Substitutions in a nanobody against a bacterial SET domain methyltransferase

The target is a bacterial SET domain protein-lysine N-methyltransferase. Its site combines aromatic residues, including F47, F72, Y78, Y111 and Y119, with charged ones such as K50, D53, E69 and D115. All structures and binding effects here are inferred by computation, not observed.

Target sequence: MKSILSDKTEIRRSETEGVGTFAREDIKKGEMIYIRSGTLMTKKEAFYYKTADGYWPITDDYVLAATNEDEFKLQKVYVNHSCDANCGIRGEITLVAMRDIKKGEEITQDYGLLDNEEYSFKCNCGSKNCRGIVTGFDWKIEELQKKYYDYFASYLKEKITK

Starting nanobody: QVKLEESGGGLVQAGGSLRLSCAASEREVEDKSMAWFRQAPGAEREFVAVILWRSGKAYYADSVKGRFTISRDNAKVTVYLQMNNLKREDTAVYFCAVAKNEYLLRGPEDVAYWGQGTQVTVSS

Folding the sequences together gives this model.
Amino acid sequence: MKSILSDKTEIRRSETEGVGTFAREDIKKGEMIYIRSGTLMTKKEAFYYKTADGYWPITDDYVLAATNEDEFKLQKVYVNHSCDANCGIRGEITLVAMRDIKKGEEITQDYGLLDNEEYSFKCNCGSKNCRGIVTGFDWKIEELQKKYYDYFASYLKEKITK
Amino acid sequence: QVKLEESGGGLVQAGGSLRLSCAASEREVEDKSMAWFRQAPGAEREFVAVILWRSGKAYYADSVKGRFTISRDNAKVTVYLQMNNLKREDTAVYFCAVAKNEYLLRGPEDVAYWGQGTQVTVSS
Repeated sequence: MKSILSDKTEIRRSETEGVGTFAREDIKKGEMIYIRSGTLMTKKEAFYYKTADGYWPITDDYVLAATNEDEFKLQKVYVNHSCDANCGIRGEITLVAMRDIKKGEEITQDYGLLDNEEYSFKCNCGSKNCRGIVTGFDWKIEELQKKYYDYFASYLKEKITK
Repeated sequence: QVKLEESGGGLVQAGGSLRLSCAASEREVEDKSMAWFRQAPGAEREFVAVILWRSGKAYYADSVKGRFTISRDNAKVTVYLQMNNLKREDTAVYFCAVAKNEYLLRGPEDVAYWGQGTQVTVSS
């Protein structure tokens, strides 16, 4: 099943960042940006199928991922990370605009709203408040919890409110 | 057709550090995951670390977590492995690898291109 991408967006290739998703017209706060598809499986099963770059976490142990390259091509979306993202998570599988987004702006997400797994990388998103190092445990940072409030994936919201 | 050139190996004392580099000859691999594997004498080649193309997320073997850091240069098709607090059991030939497809690279069967390897030797 193919992931659903809003017709208000377009994919552009960049020489510096590879590919990204951009607003082709103004998008209002609360509008759906995309709905993630995939086959529900454990993280261990997803590594067996070698689709980690196509992961979409549902719980600590379960993800949406692909079982082969054709599924991966249908499921993947091209939304880049930013430490000052303009989109957040609603429910488990939906990315929505957290504010009005102007035509021409890049659509971005913060992995801290979605991930709970051990990884890290040096971030080059360029935002003023870039964290420098992004980890798979950034949801635990109290400043991000305040900044993003209700836009965390549901399984993370449950952890934050406990 | 694609060539991977590792550098930065050598002899180092336990507790020391090394930085490995791997440059690809062709940009056709710039949109693929890149990894480091290693092979000790008499052992099978084992996964060390991978950096995913799109996200930039990095994953590590348990034996190197907290000590090794994989990174890449966005302007070049080059991947690095920063190895800190080296131990004798880290002694191995280290191989750069590029995945066959856009998939995560965790095992040798998933590799399209191997480097020739660079020796890392950790002395007491």

Numbering runs sequentially along each chain, without an antibody scheme. Substitutions are always in the binder, and the residues they contact are the target's. Each trial modifies the reference, the best design so far, and is compared with it.

Trial 1 combines K57I and N101E. In the binder's CDR2 loop, K57 lies against Y111, Y119 and F121 and forms a salt bridge with D115; in CDR3, N101 touches E69. The variant is predicted to show weaker binding than the reference. It has no reliable pose, but losing a salt bridge and placing an acid near E69 could both hurt.

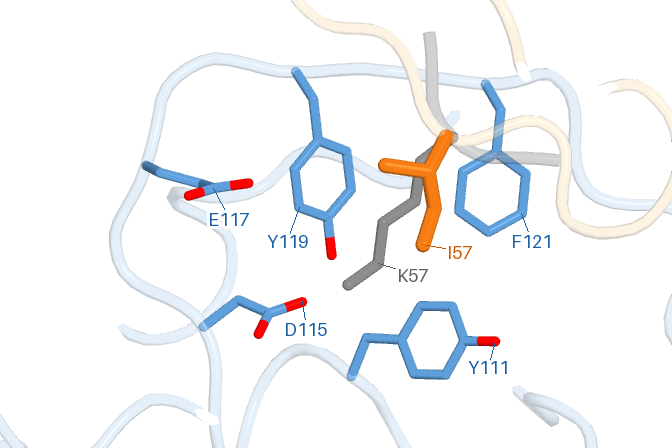
K57I near target Y111, D115, Y119 and F121, with the old side chain gray, the new one orange and target residues blue. In every panel, a dashed line is a polar contact in that particular model; only those that persist from model to model count as bonds in the text.

Trial 2 makes E102W and Y103R in CDR3. E102 touches F72 and pairs with K76, while Y103 contacts K50, E69 and F72. The pair is predicted to be beneficial for binding and becomes the reference. The pose shifts: W102 meets T51, N68, E69 and F72, and binder A58 gains a backbone hydrogen bond with S120. The broad indole may outweigh the awkward placement of R103 beside the similarly charged K50.

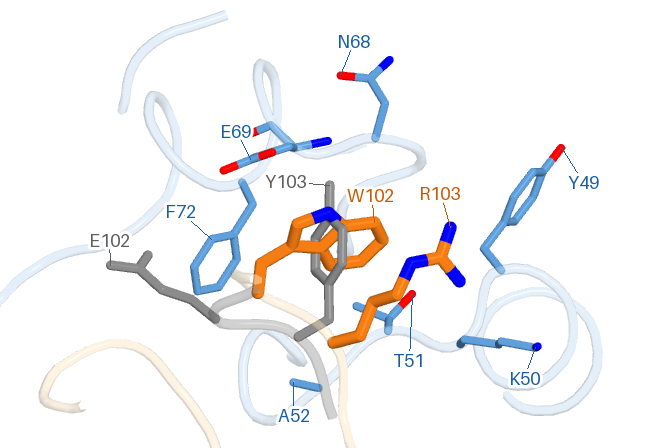
E102W and Y103R near target K50, T51, N68, E69 and F72.

Trial 3 pairs K57N with Y59I. K57 retains its aromatic neighbors and D115, while CDR2's Y59 hydrogen-bonds to E117 and touches Y119. The expected effect on affinity is strongly detrimental. No dependable pose emerges; either substitution could remove an important polar contact.

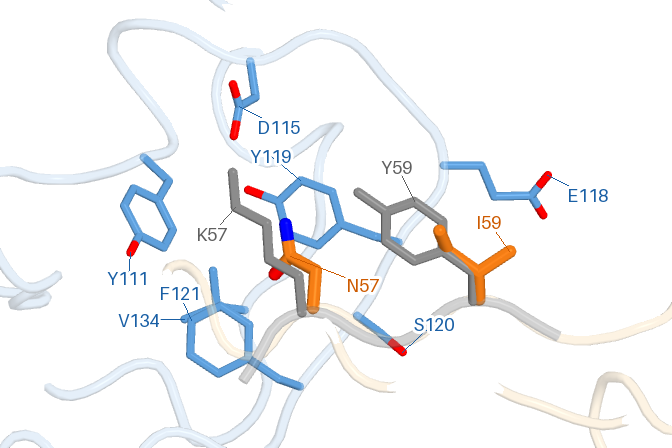
K57N and Y59I laid onto the earlier pose, near target Y111, D115, Y119 and F121.

Trial 4 joins K57V, at the same lysine, with R106K, whose CDR3 arginine rests on F47. Together they make the modelled interaction much weaker. The binder's placement is uncertain, though the short, uncharged valine looks more disruptive than exchanging two basic residues.

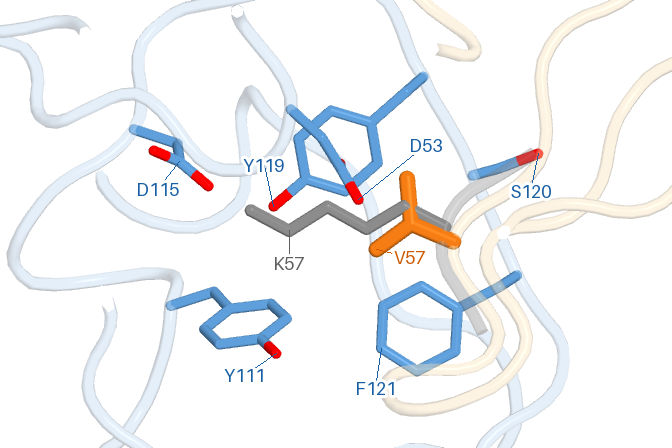
K57V near target Y111, D115, Y119 and F121.

Trial 5 introduces W102D and R106E, replacing the tryptophan against T51, N68, E69 and F72 and the arginine on F47. Predicted affinity is greatly reduced. There is no trustworthy pose, but aspartate plausibly sacrifices packing and repels E69.

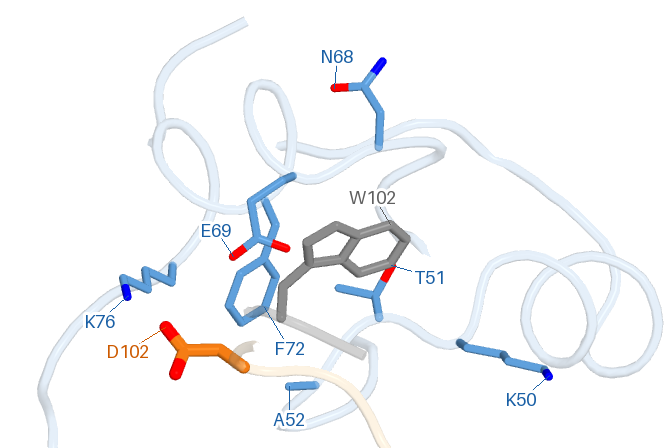
W102D near target T51, N68, E69 and F72.

Trial 6 tests R27Q and W102R. CDR1's R27 hydrogen-bonds to the backbone of E15, and W102 covers the patch around F72. This variant is expected to show weaker binding than the reference. Q27 finds no lasting partner, and R102 pairs with E69 but leaves N68. The new salt bridge apparently cannot offset the combined losses.

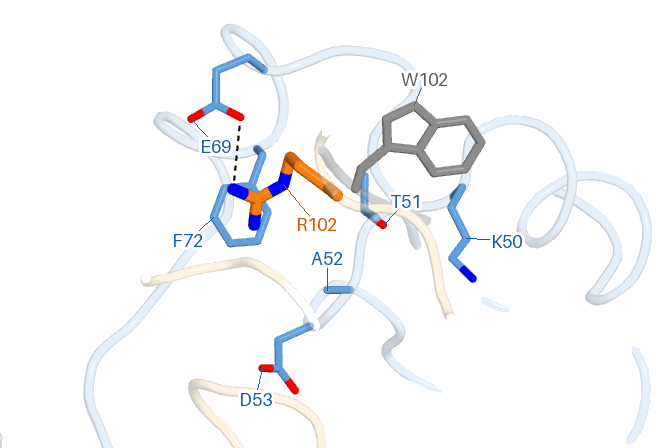
W102R near target T51, A52, E69 and F72, with the old binder laid onto the new pose.

Trial 7 makes W102E alone, again replacing the ring beside F72. It is predicted to be detrimental to binding. Glutamate recovers its salt bridge with K76, but sits near the negative E69 and loses T51 and N68. This isolates the value of tryptophan, probably its broad packing surface.

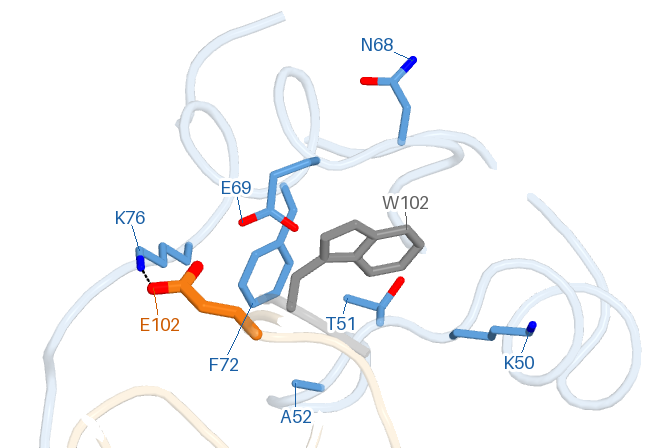
W102E near target T51, N68, E69, F72 and K76.

Trial 8 combines R54Y and R106Y. CDR2's R54 touches Y78 and hydrogen-bonds to N80 and the V77 backbone; R106 rests on F47. The expected effect on affinity is beneficial, and both enter the reference. Y54 fits against V19, D53, Y78 and V79 with several hydrogen bonds, while Y106 simply stays on F47. The wider contact at 54 suggests that it drives the gain.

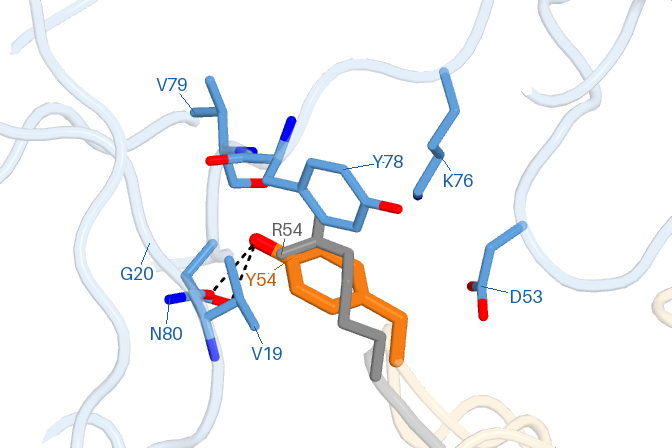
R54Y near target V19, D53, Y78, V79 and N80.

Trial 9 makes Y59I and Y106E. Y59 contacts E117 and Y119, and Y106 lies on F47. The modelled interaction becomes weaker. E106 still reaches F47, whereas I59 only grazes E118 and Y119 and cannot hydrogen-bond to E117, making it the likelier cause.

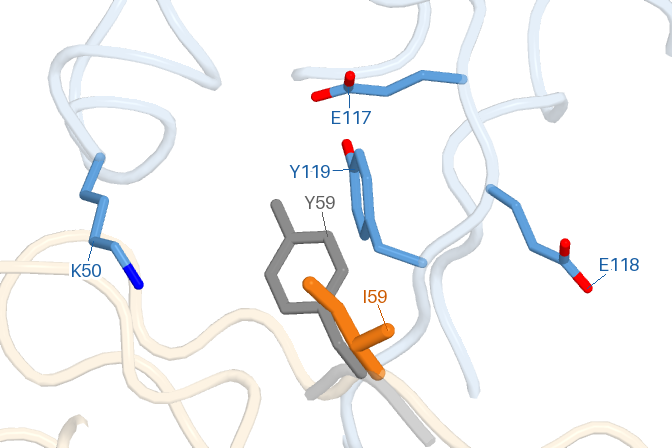
Y59I near target E117, E118 and Y119.

Trial 10 pairs Y54V with A58P. Y54 spans V19, D53, Y78 and V79, and A58 bonds backbone to backbone with S120. Predicted affinity is sharply reduced. The pose shifts, V54 keeps only D53, and P58 touches Y119, S120 and F121 without the hydrogen bond. Valine's short reach and proline's missing amide hydrogen may both contribute.

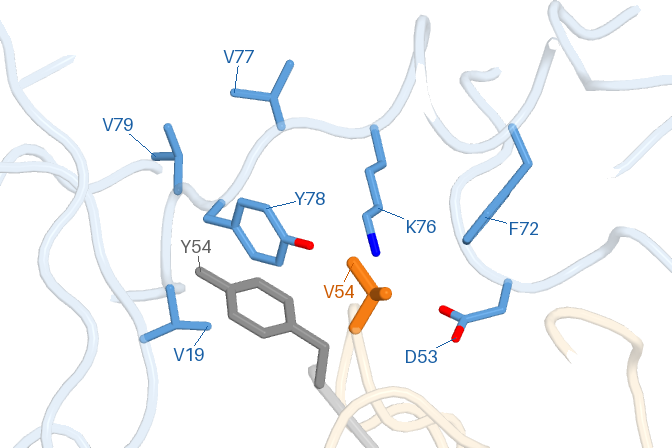
Y54V near target V19, D53, Y78 and V79.

Trial 11 makes Y106R, reverting the residue on F47. The variant is predicted to bind on par with the reference, which stays. Arginine also touches F47, and binder E109 and D110 regain salt bridges with K50 without evident benefit. This points to R54Y as the source of trial 8's gain.

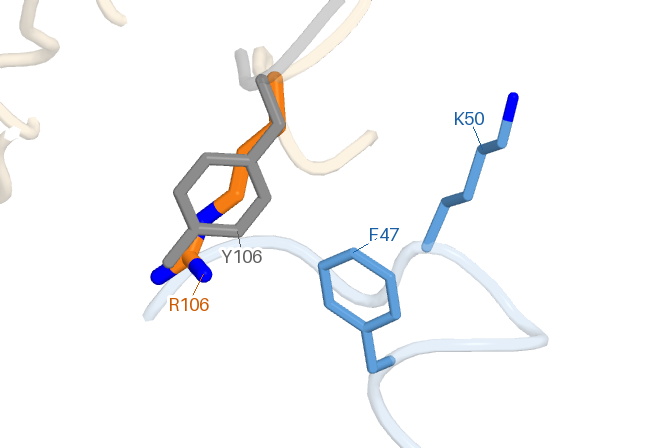
Y106R near target F47 and K50.

Trial 12 tests G56N and L104S. CDR2's G56 brushes S120 and F121, while CDR3's L104 touches K50 and bonds to its backbone. The pair is expected to be neutral for binding and is not kept. Both new residues preserve these contacts, probably because one position is peripheral and the other works through its backbone.

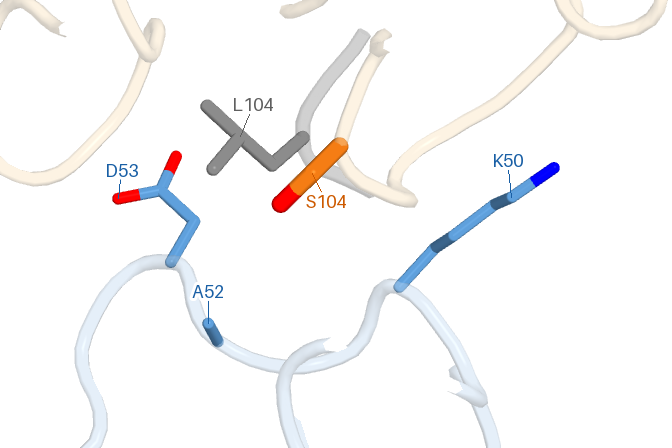
L104S near target K50, A52 and D53.

Trial 13 places Y106D at the position against F47. No effect on affinity is expected, and the reference stands. Aspartate also touches F47. With aromatic, basic and acidic residues faring alike, position 106 seems undemanding.

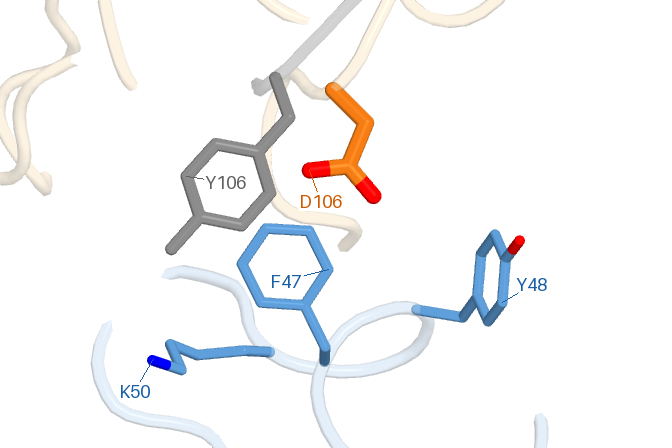
Y106D near target F47, Y48 and K50.

Trial 14 makes K57M, replacing the lysine that meets Y111, Y119, F121 and D115. It makes the modelled interaction much weaker. Methionine keeps all three aromatic contacts but cannot pair with D115. The positive charge therefore seems essential, consistent with the other uncharged replacements here.

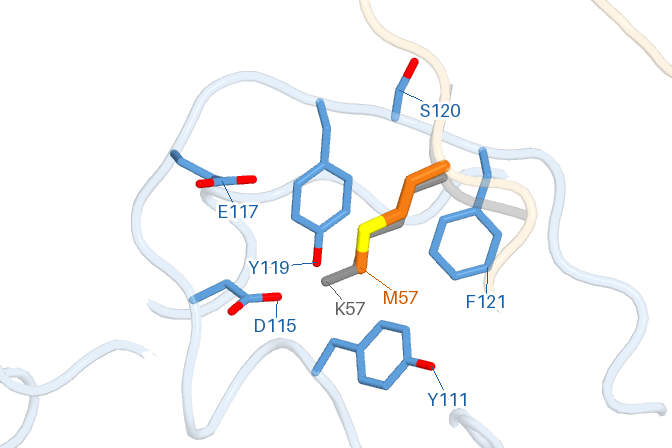
K57M near target Y111, D115, Y119 and F121.

Trial 15 combines Y54F and R103G. Y54 hydrogen-bonds to N80 and the backbones of V19, Y78 and V79, and R103 to the backbone of Y48. Predicted affinity is essentially unchanged, so neither is adopted. F54 still packs against V19, Y78 and V79, while G103 scarcely reaches T51. Both could be harmless, or their effects could cancel.

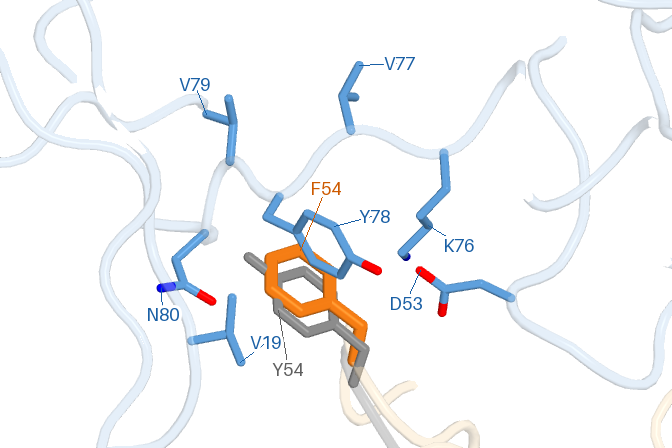
Y54F near target V19, K76, Y78, V79 and N80.

Trial 16 makes S55R and Y106L. CDR2's S55 hydrogen-bonds to D53 and touches Y111; Y106 sits on F47. The variant shows weaker predicted binding than the reference. L106 keeps F47, but R55 trades D53 for a salt bridge with D115, the pose shifts, and binder Y54 leaves V19. The bulky arginine probably displaces the loop.

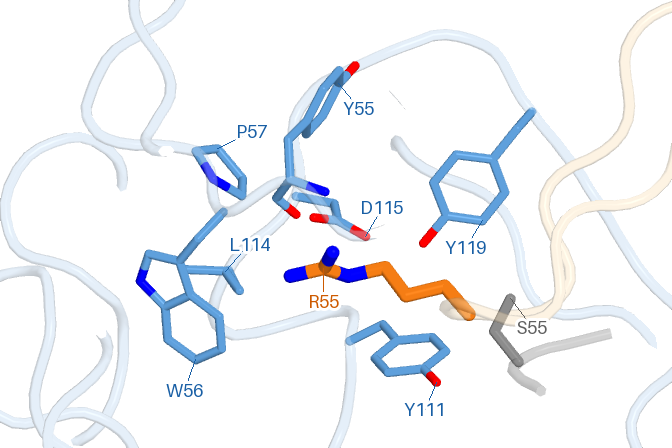
S55R near target Y55, Y111 and D115.

Trial 17 makes Y54F alone, removing the hydroxyl from the ring among V19, D53, Y78 and V79. It is predicted to be beneficial for binding and becomes the reference. F54 keeps those neighbors and touches N80, while binder D31 gains F72 and Y78. Ring packing apparently matters more than the hydrogen bonds, and R103G may have masked this gain in trial 15.

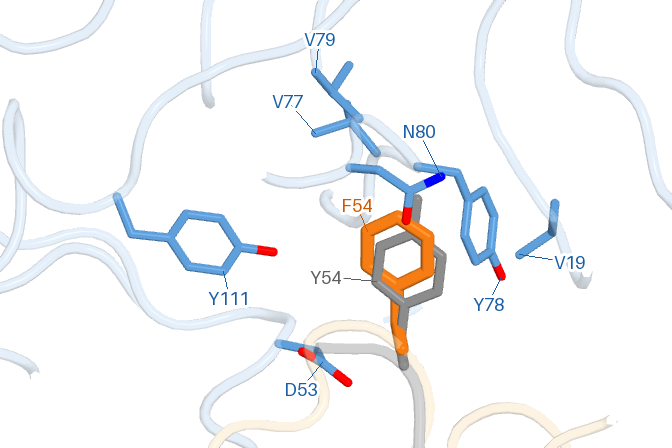
Y54F near target V19, D53, Y78, V79 and N80.

Trial 18 pairs E30M with F54I. CDR1's E30 forms a salt bridge with R13, and F54 spans V19, D53, Y78, V79 and N80. The expected effect on affinity is detrimental. M30 has no stable contact and I54 retains only Y78, so either loss could be responsible.

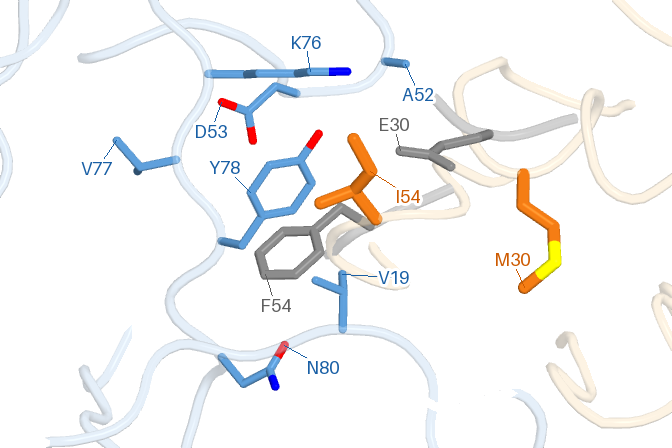
F54I and E30M, shown with target V19, D53, Y78 and N80.

The best design comes from trial 17 and carries R54F, E102W, Y103R and R106Y. It is predicted to bind far better than the start, with moderate confidence in the modelled interface.

Final nanobody: QVKLEESGGGLVQAGGSLRLSCAASEREVEDKSMAWFRQAPGAEREFVAVILWFSGKAYYADSVKGRFTISRDNAKVTVYLQMNNLKREDTAVYFCAVAKNWRLLYGPEDVAYWGQGTQVTVSS

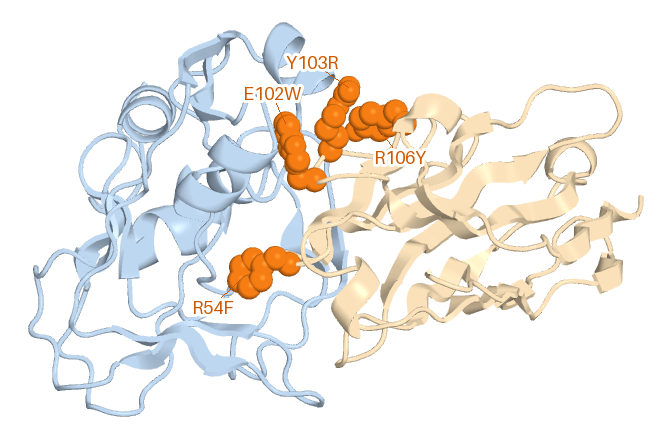
The final complex, with the target pale blue, the binder pale orange and side chains differing from the start as orange spheres.

The predictions favor three anchors on the binder: lysine at 57, lying among the target's aromatics and pairing with D115; an aromatic ring at 54, preferably phenylalanine, against V19, Y78 and V79; and tryptophan at 102 beside E69 and F72. Evidence from paired substitutions also supports a small hydrogen-bonding residue at 55 for D53, tyrosine at 59 for E117, a backbone at 58 free to bond with S120, and keeping R103. Positions 56, 104 and 106 appear tolerant. The predictions argue against uncharged residues at 57, charged residues at 102, small branched residues at 54 or 59, a bulky residue at 55 and proline at 58.